Biochemist: The target is a bacterial methylated-DNA--protein-cysteine methyltransferase: MTSIYTQNYQSPLGEIVIASDGTAITGLWLVGQRHFDIELEGCITDKDLPIFDEVSHWLDIYFTGNNPGEIPAVRMNGTPFQLEVWHILQTIPYGKLITYREVAELIAKKRGITKMSARAVGNAVGRNPVSILVPCHRVVGSDGKMTGYACGIERKVKLLKLENAL

The starting nanobody, numbered sequentially along its chain, is: QVQLVESGGGVVQAGGSLRLSCAASGSTDSIIIYAWYRQAPGNVRRLVAAILPSLGFTNYEDSVRGRFTISRDNAENTVSLQMNSLKPEDTAIYYCNVKTVDPETGIWRGSWGQGTQVTVSS

The two are predicted to dock like this:
């Protein structure tokens, strides 16, 4: 069985819990967010891992309002649909937005169907296990509404303002 | 894993064009995203353009939208960046990048080329 390691990171938006399997980031959550799905009791804390140094460095740059570039290695488990959505998120540049409708239209076209539910896309976006690194905060409503963010709308707005995306 | 070889960099006058090319070899079946990044002096590598071949989807940094076009030749495992209307601000080292998912472990990881210099003179 693979051990899961965690480390805390203090951010301007509050405390972040980072999880890793030893080589890749498997989770990143703002404390208090929805879908904070990790059993901390079984995790190993206070282990020095190169991946934790890498992500902490990345976050240090990010929270100064600068573009950190490529994210560290991540491992995400999910349904084929969730993974498809999360792959689209990985193409969204720093400071750029995409809409739930645009994501739904891309998937519908690929699948040869006329319409994909924007609600289903929103649910998948909200289930993103690696907040910030996988940029679910860059997905917005068609009218610019800030909906469906697991960390809450206030935190989503703060992340987007940090990126100069608003 | 995946090896990436870039070509096409050089010196060009403002308003000119260049076409960068990147050939991927090795475990190319695991590639999910092809991308171009660039690095100006004193900065980190920043995403310029990405293509998700499975959906035919492209995305671009705002500063290059309408001027740069990313494309992929699936037969050759080659990604290209056509750069038009070049500006001095586009001067950077351009890196080819791929995002792969290991089918056994599920690890999502980036791999880099060695970079090619693009210099735009005024």

Every statement about binding here comes from a prediction of the interface, so structures and outcomes alike are computed rather than measured.

What happens when we swap the binder's isoleucine 32 to threonine?

Structural biologist: The mutant ranks far worse than the starting design, which remains our baseline. Ile32 in CDR1 rests against the target's His87, while the threonine mutant has no reliable modelled pose. A smaller, polar side chain may cover that ring poorly.

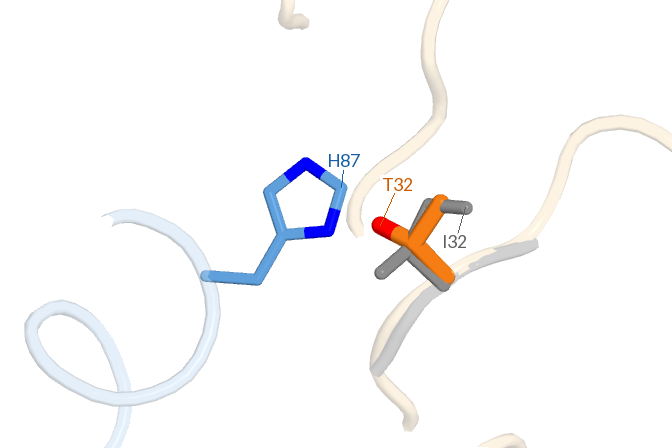
Isoleucine 32 to threonine beside target His87, with the old side chain gray, the new one orange and target residues blue. Only one of the repeated predictions is pictured each time, with dashes for its possible hydrogen bonds; some don't hold up in repeat predictions, and the text doesn't count them.

Biochemist: What about glycine 56 to aspartate, in CDR2?

Structural biologist: It ranks better and becomes the baseline. Neither residue keeps a stable contact with the target, so the contacts don't explain the gain.

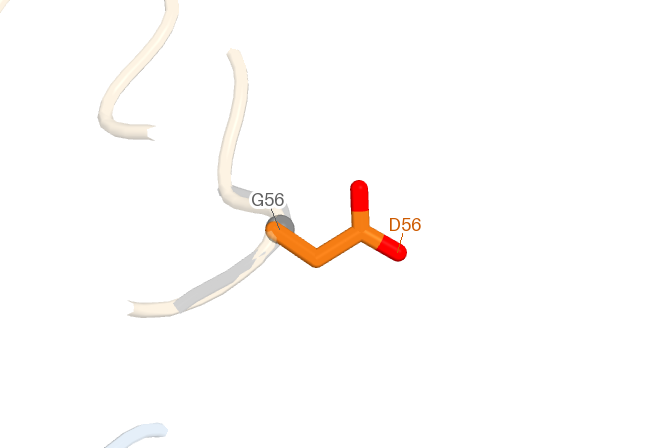
Glycine 56 to aspartate, with no target residue near enough to draw.

Biochemist: And glycine 106 to aspartate with isoleucine 107 to methionine, in CDR3?

Structural biologist: Predicted affinity is lower, so neither is kept. Gly106 only grazes the target, whereas Asp106 lies against its Arg75. Met107 retains isoleucine's contacts with target Ala24 and Arg75 and adds Thr23, and the binder's Thr105 gains a backbone hydrogen bond to Arg75. These additions don't explain the loss, and neither swap can be singled out.

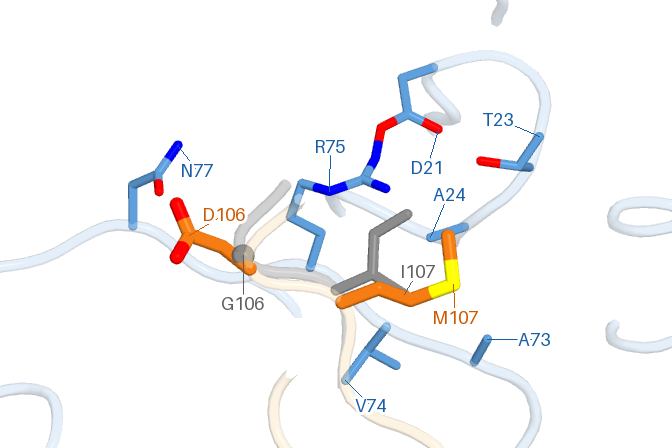
Glycine 106 to aspartate and isoleucine 107 to methionine, near target Thr23, Ala24 and Arg75.

Biochemist: How does tryptophan 108 to isoleucine fare?

Structural biologist: It is predicted to boost binding greatly, and joins the baseline. In CDR3, Trp108 touches target Val74, Met76, His87 and Gln90. Ile108 keeps just the packing and backbone hydrogen bond with Val74, while the binder's Phe57 gains contact with target Ile88. Perhaps removing the bulky ring lets the binder settle better, and a beta-branched residue suits pairing with the target's strand.

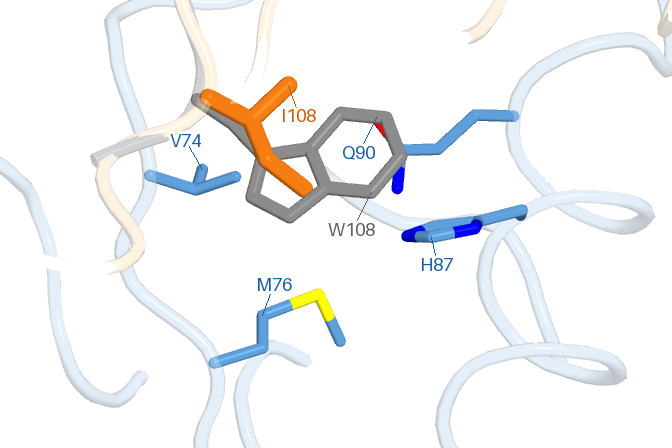
Tryptophan 108 to isoleucine, with target Val74, Met76, His87 and Gln90.

Biochemist: What does asparagine 59 to aspartate do?

Structural biologist: That mutant ranks far worse and is dropped. Asn59 in CDR2 hydrogen-bonds to the backbone of target Thr91 and nestles against Thr91 and Pro93. With aspartate, the binder adopts a different pose, where Asp59 forms a salt bridge with target Lys161. Aspartate lacks the amide's hydrogen-bond donor, which may help hold the original arrangement.

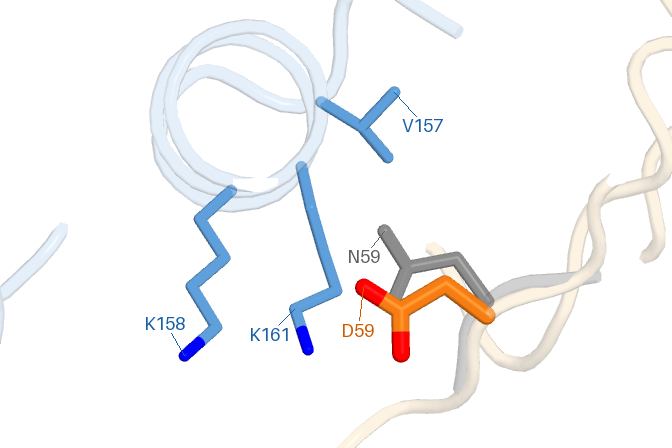
Asparagine 59 to aspartate, with the old binder laid onto the new pose near target Val157, Lys158 and Lys161.

Biochemist: And asparagine 59 to tyrosine?

Structural biologist: Predicted affinity is much lower, so Asn59 stays. No trustworthy pose emerges, but a large ring probably cannot reproduce the short amide's bond to the target's Thr91 backbone.

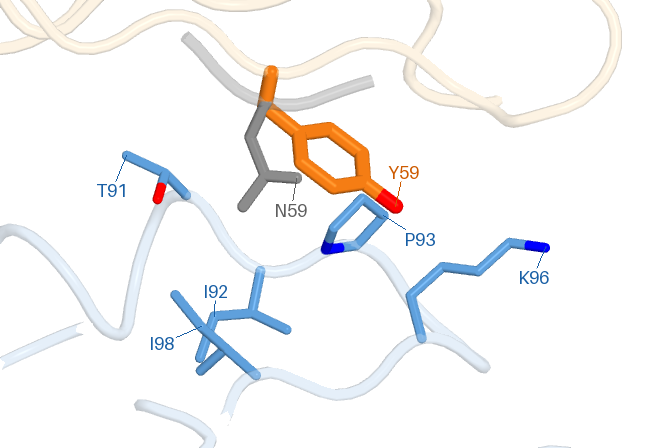
Asparagine 59 to tyrosine, near target Thr91, Pro93 and Lys96.

Biochemist: What comes of threonine 105 to aspartate, in CDR3?

Structural biologist: It is predicted to diminish binding, and the baseline holds. Both residues merely brush target Arg75, so the new charge finds no salt bridge. Elsewhere, binder Asn59 gains contact with target Lys96, while binder Arg109 loses target Ala73, which may contribute.

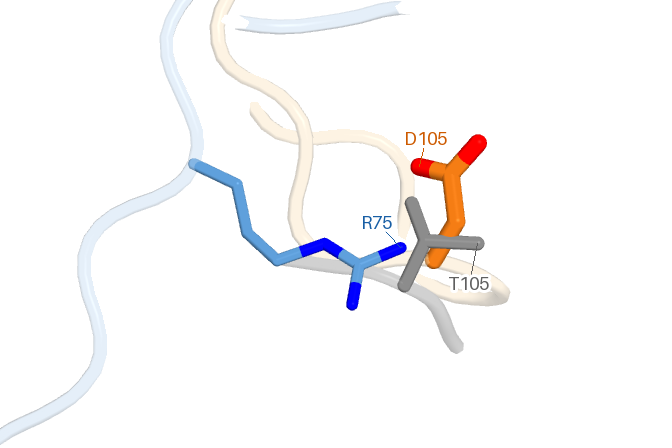
Threonine 105 to aspartate, beside target Arg75.

Biochemist: How about serine 54 to glutamine, in CDR2?

Structural biologist: It ranks far worse, and serine stays. Either residue makes a backbone hydrogen bond to target Lys110, so the contacts leave this drop unexplained.

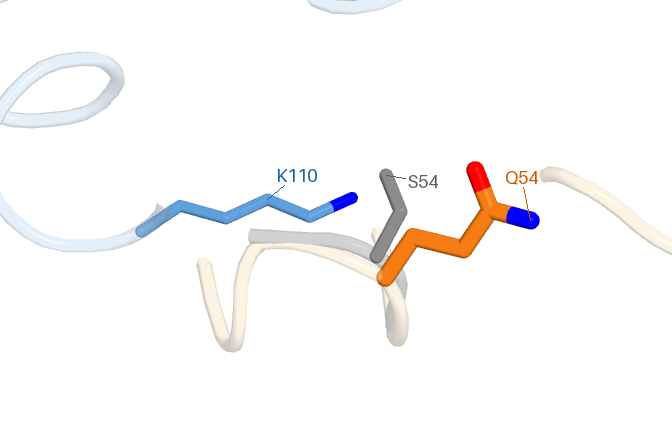
Serine 54 to glutamine, beside target Lys110.

Biochemist: Suppose we combine leucine 52 to phenylalanine and phenylalanine 57 to tryptophan?

Structural biologist: The pair is predicted to diminish binding sharply and is discarded. In the baseline, these CDR2 residues sit on the target's helices, Leu52 against His87 and Ile88, and Phe57 against Ile88 and Leu106. The mutant cannot be placed with confidence. Larger rings may overcrowd this patch, though either swap could be responsible.

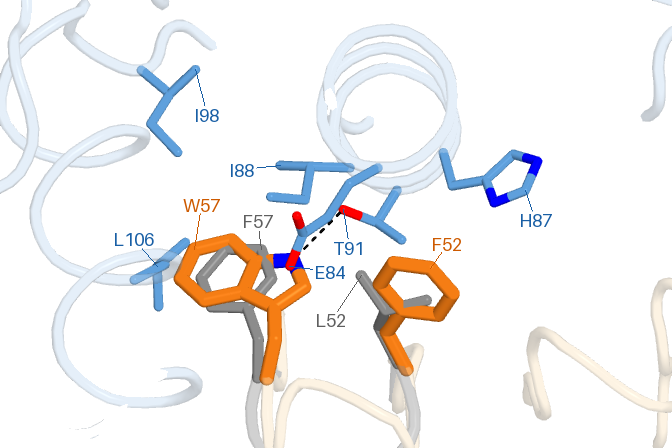
Leucine 52 to phenylalanine and phenylalanine 57 to tryptophan, near target His87, Ile88 and Leu106.

Biochemist: What about leucine 55 to tyrosine, in the same loop?

Structural biologist: Predicted affinity is lower, so leucine remains. Leu55 touches target Glu84, Ile88 and Lys110. Tyrosine keeps these, hydrogen-bonds to Glu84 and reaches the target's Leu106 and Ile107. However, binder Leu52 loses target His87, and binder Phe57 shifts from target Ile88 to Ile98. The ring seems to gain its contacts at its neighbors' expense.

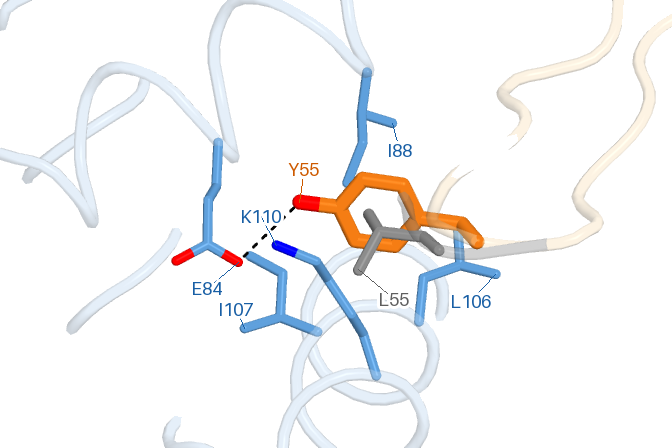
Leucine 55 to tyrosine, among target Glu84, Ile88, Leu106, Ile107 and Lys110.

Biochemist: And the binder's glycine 110 to isoleucine, in CDR3?

Structural biologist: This mutant ranks far worse and is set aside. Glycine hardly reaches target Glu70, while isoleucine presses against it. Glu70 gains a hydrogen bond from binder Tyr37 but loses that from Trp112, and binder Ile107 and Arg109 lose target Thr23 and Ala73, respectively. The added bulk probably displaces CDR3.

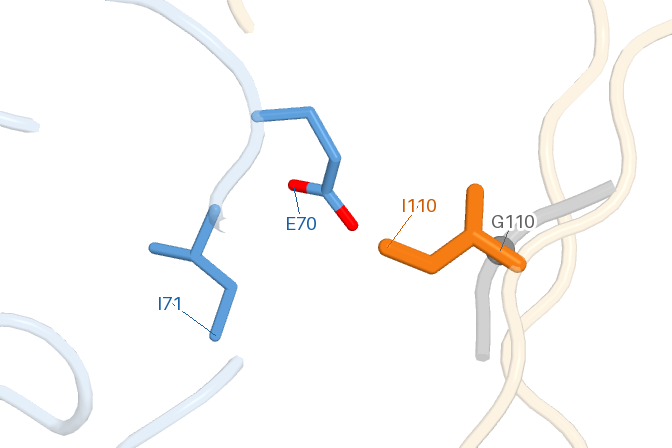
Glycine 110 to isoleucine, beside target Glu70 and Ile71.

Biochemist: What is the effect of leucine 52 to serine?

Structural biologist: Predicted affinity is far lower, and the baseline is unchanged. Serine gives up leucine's packing against target His87 and Ile88 and only skims Thr91. Binder Leu55 also loses target Glu84, and binder Ile107 loses target Thr23. A small hydroxyl side chain likely leaves the hydrophobic helix surface poorly covered.

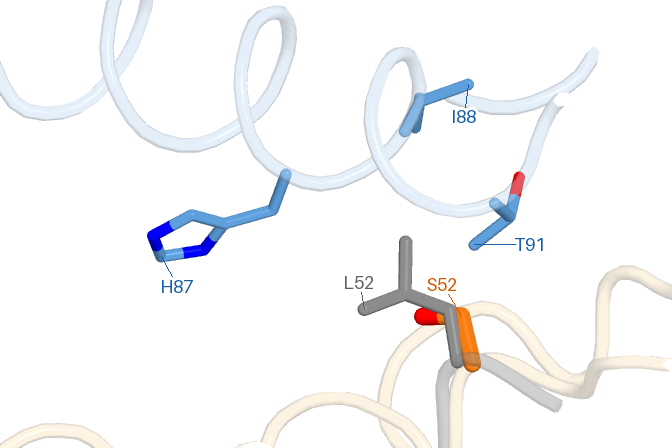
Leucine 52 to serine, with target His87, Ile88 and Thr91.

Biochemist: How does isoleucine 32 to leucine do alongside alanine 50 to glycine?

Structural biologist: Together they rank worse, and neither carries forward. Leu32 still meets target His87, but Gly50 in CDR2 lacks the methyl group that touches target Thr91. That is a plausible cause, though the swaps aren't tested separately.

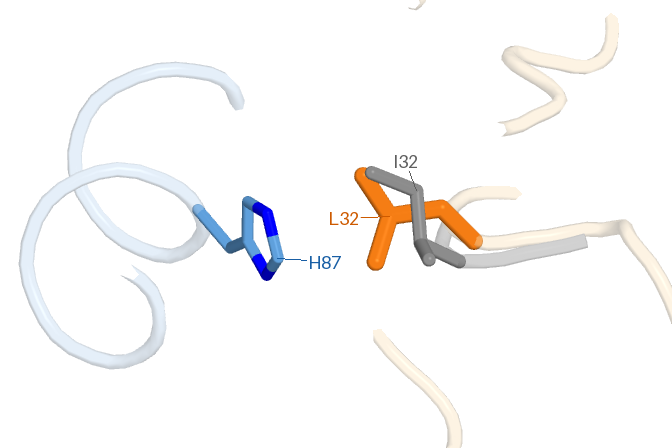
Isoleucine 32 to leucine, beside target His87.

Biochemist: And serine 30 to threonine with proline 53 to valine?

Structural biologist: Predicted affinity is higher, and both enter the baseline. Position 30 in CDR1 and position 53 in CDR2 make no lasting target contact before or after. An effect on loop shape is conceivable, but the contacts offer no explanation, and neither swap earns the credit alone.

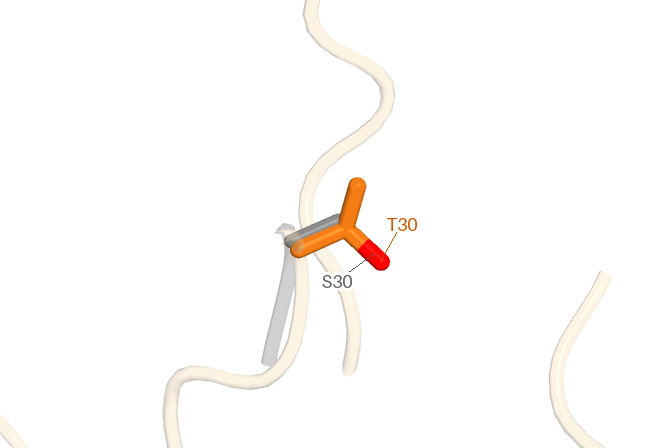
Serine 30 to threonine, with no target residue close enough to show.

Biochemist: What happens with arginine 109 to glycine, in CDR3?

Structural biologist: It is predicted to diminish binding greatly, so arginine stays. Arg109 leans on target Ala73, a contact glycine loses. Although binder Ile108 gains target Met76, the hydrogen bonds from binder Asn59 to target Lys96 and from binder Asn97 to target Glu70 disappear. Glycine's flexibility may loosen the wider interface.

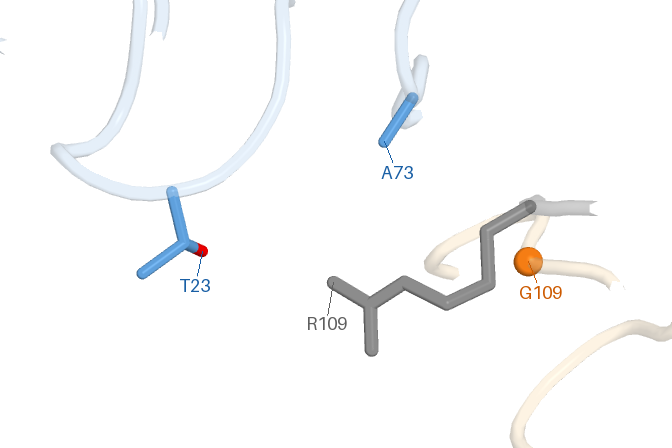
Arginine 109 to glycine, with target Thr23 and Ala73.

Biochemist: What about serine 54 to tryptophan plus leucine 55 to tyrosine?

Structural biologist: The mutant ranks far worse and isn't kept. Ser54 now scarcely meets target Lys110, whereas tryptophan lies against it and Glu84. Tyr55 keeps target Lys110 but trades Ile88 for Leu106. Larger residues at each position have already ranked worse separately, so excess bulk is a reasonable guess.

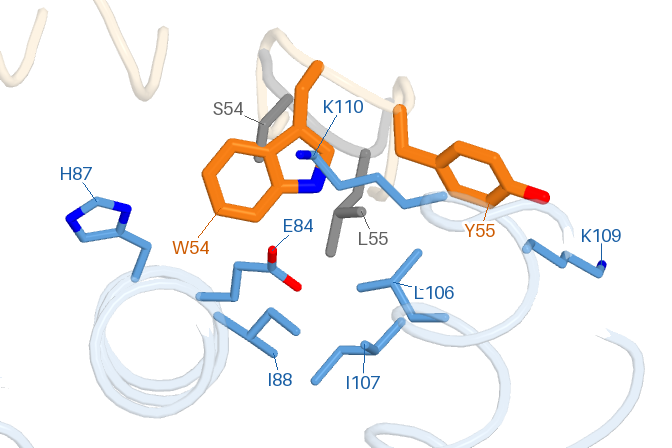
Serine 54 to tryptophan and leucine 55 to tyrosine, near target Glu84, Ile88, Leu106 and Lys110.

Biochemist: And asparagine 59 to isoleucine?

Structural biologist: Predicted affinity is much lower, so asparagine is retained. Isoleucine touches target Thr91, Pro93 and Lys96 but cannot make asparagine's hydrogen bonds to Thr91 and Lys96. Binder Asp62 gains a salt bridge to Lys96, while binder Ala50 and Phe57 lose target Thr91 and Ile88, respectively. As with aspartate and tyrosine, the missing amide appears to matter.

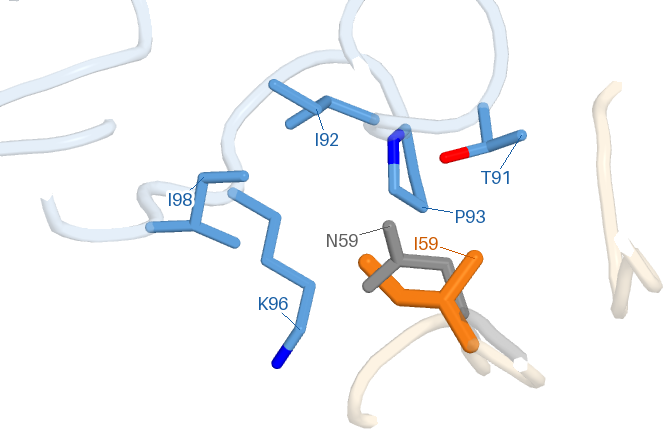
Asparagine 59 to isoleucine, near target Thr91, Pro93 and Lys96.

Biochemist: Which design comes out best overall?

Structural biologist: The one carrying serine 30 to threonine, proline 53 to valine, glycine 56 to aspartate and tryptophan 108 to isoleucine. It ranks far better than the start, with a confidently predicted interface: QVQLVESGGGVVQAGGSLRLSCAASGSTDTIIIYAWYRQAPGNVRRLVAAILVSLDFTNYEDSVRGRFTISRDNAENTVSLQMNSLKPEDTAIYYCNVKTVDPETGIIRGSWGQGTQVTVSS

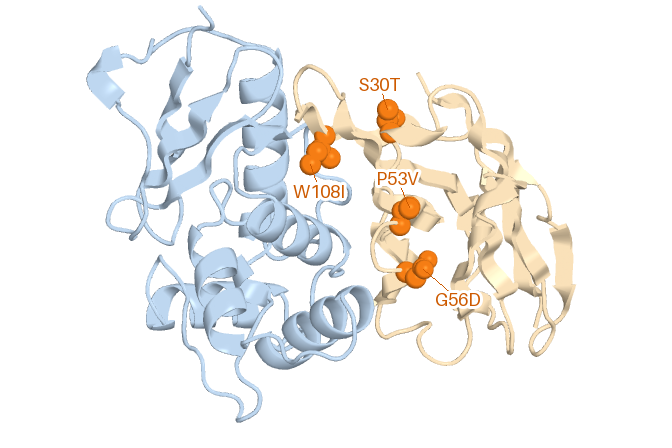
The final complex, with the target pale blue, the binder pale orange and side chains that differ from the start as orange spheres.

Biochemist: So what does this target want from a binder?

Structural biologist: The predictions favor hydrophobic side chains of fitting size at binder Ile32, Leu52, Leu55 and Phe57, covering the target's helices around His87, Ile88 and Leu106. They favor an amide at binder position 59, hydrogen-bonding to target Thr91 and Lys96.

In CDR3, they prefer isoleucine over tryptophan at 108, paired through its backbone with target Val74, and Arg109 against target Ala73. Binder Gly110 seems to leave room for Asn97, Lys99 and the framework's Trp112 to engage target Glu70.

They disfavor extra bulk at binder positions 54, 55 and 110, small polar residues at 32 and 52, glycine at 109 and every tested replacement of Asn59. Added contacts alone are a poor guide, since the predicted gains come from trimming a large side chain and from changing loop residues that have no steady contact with the target.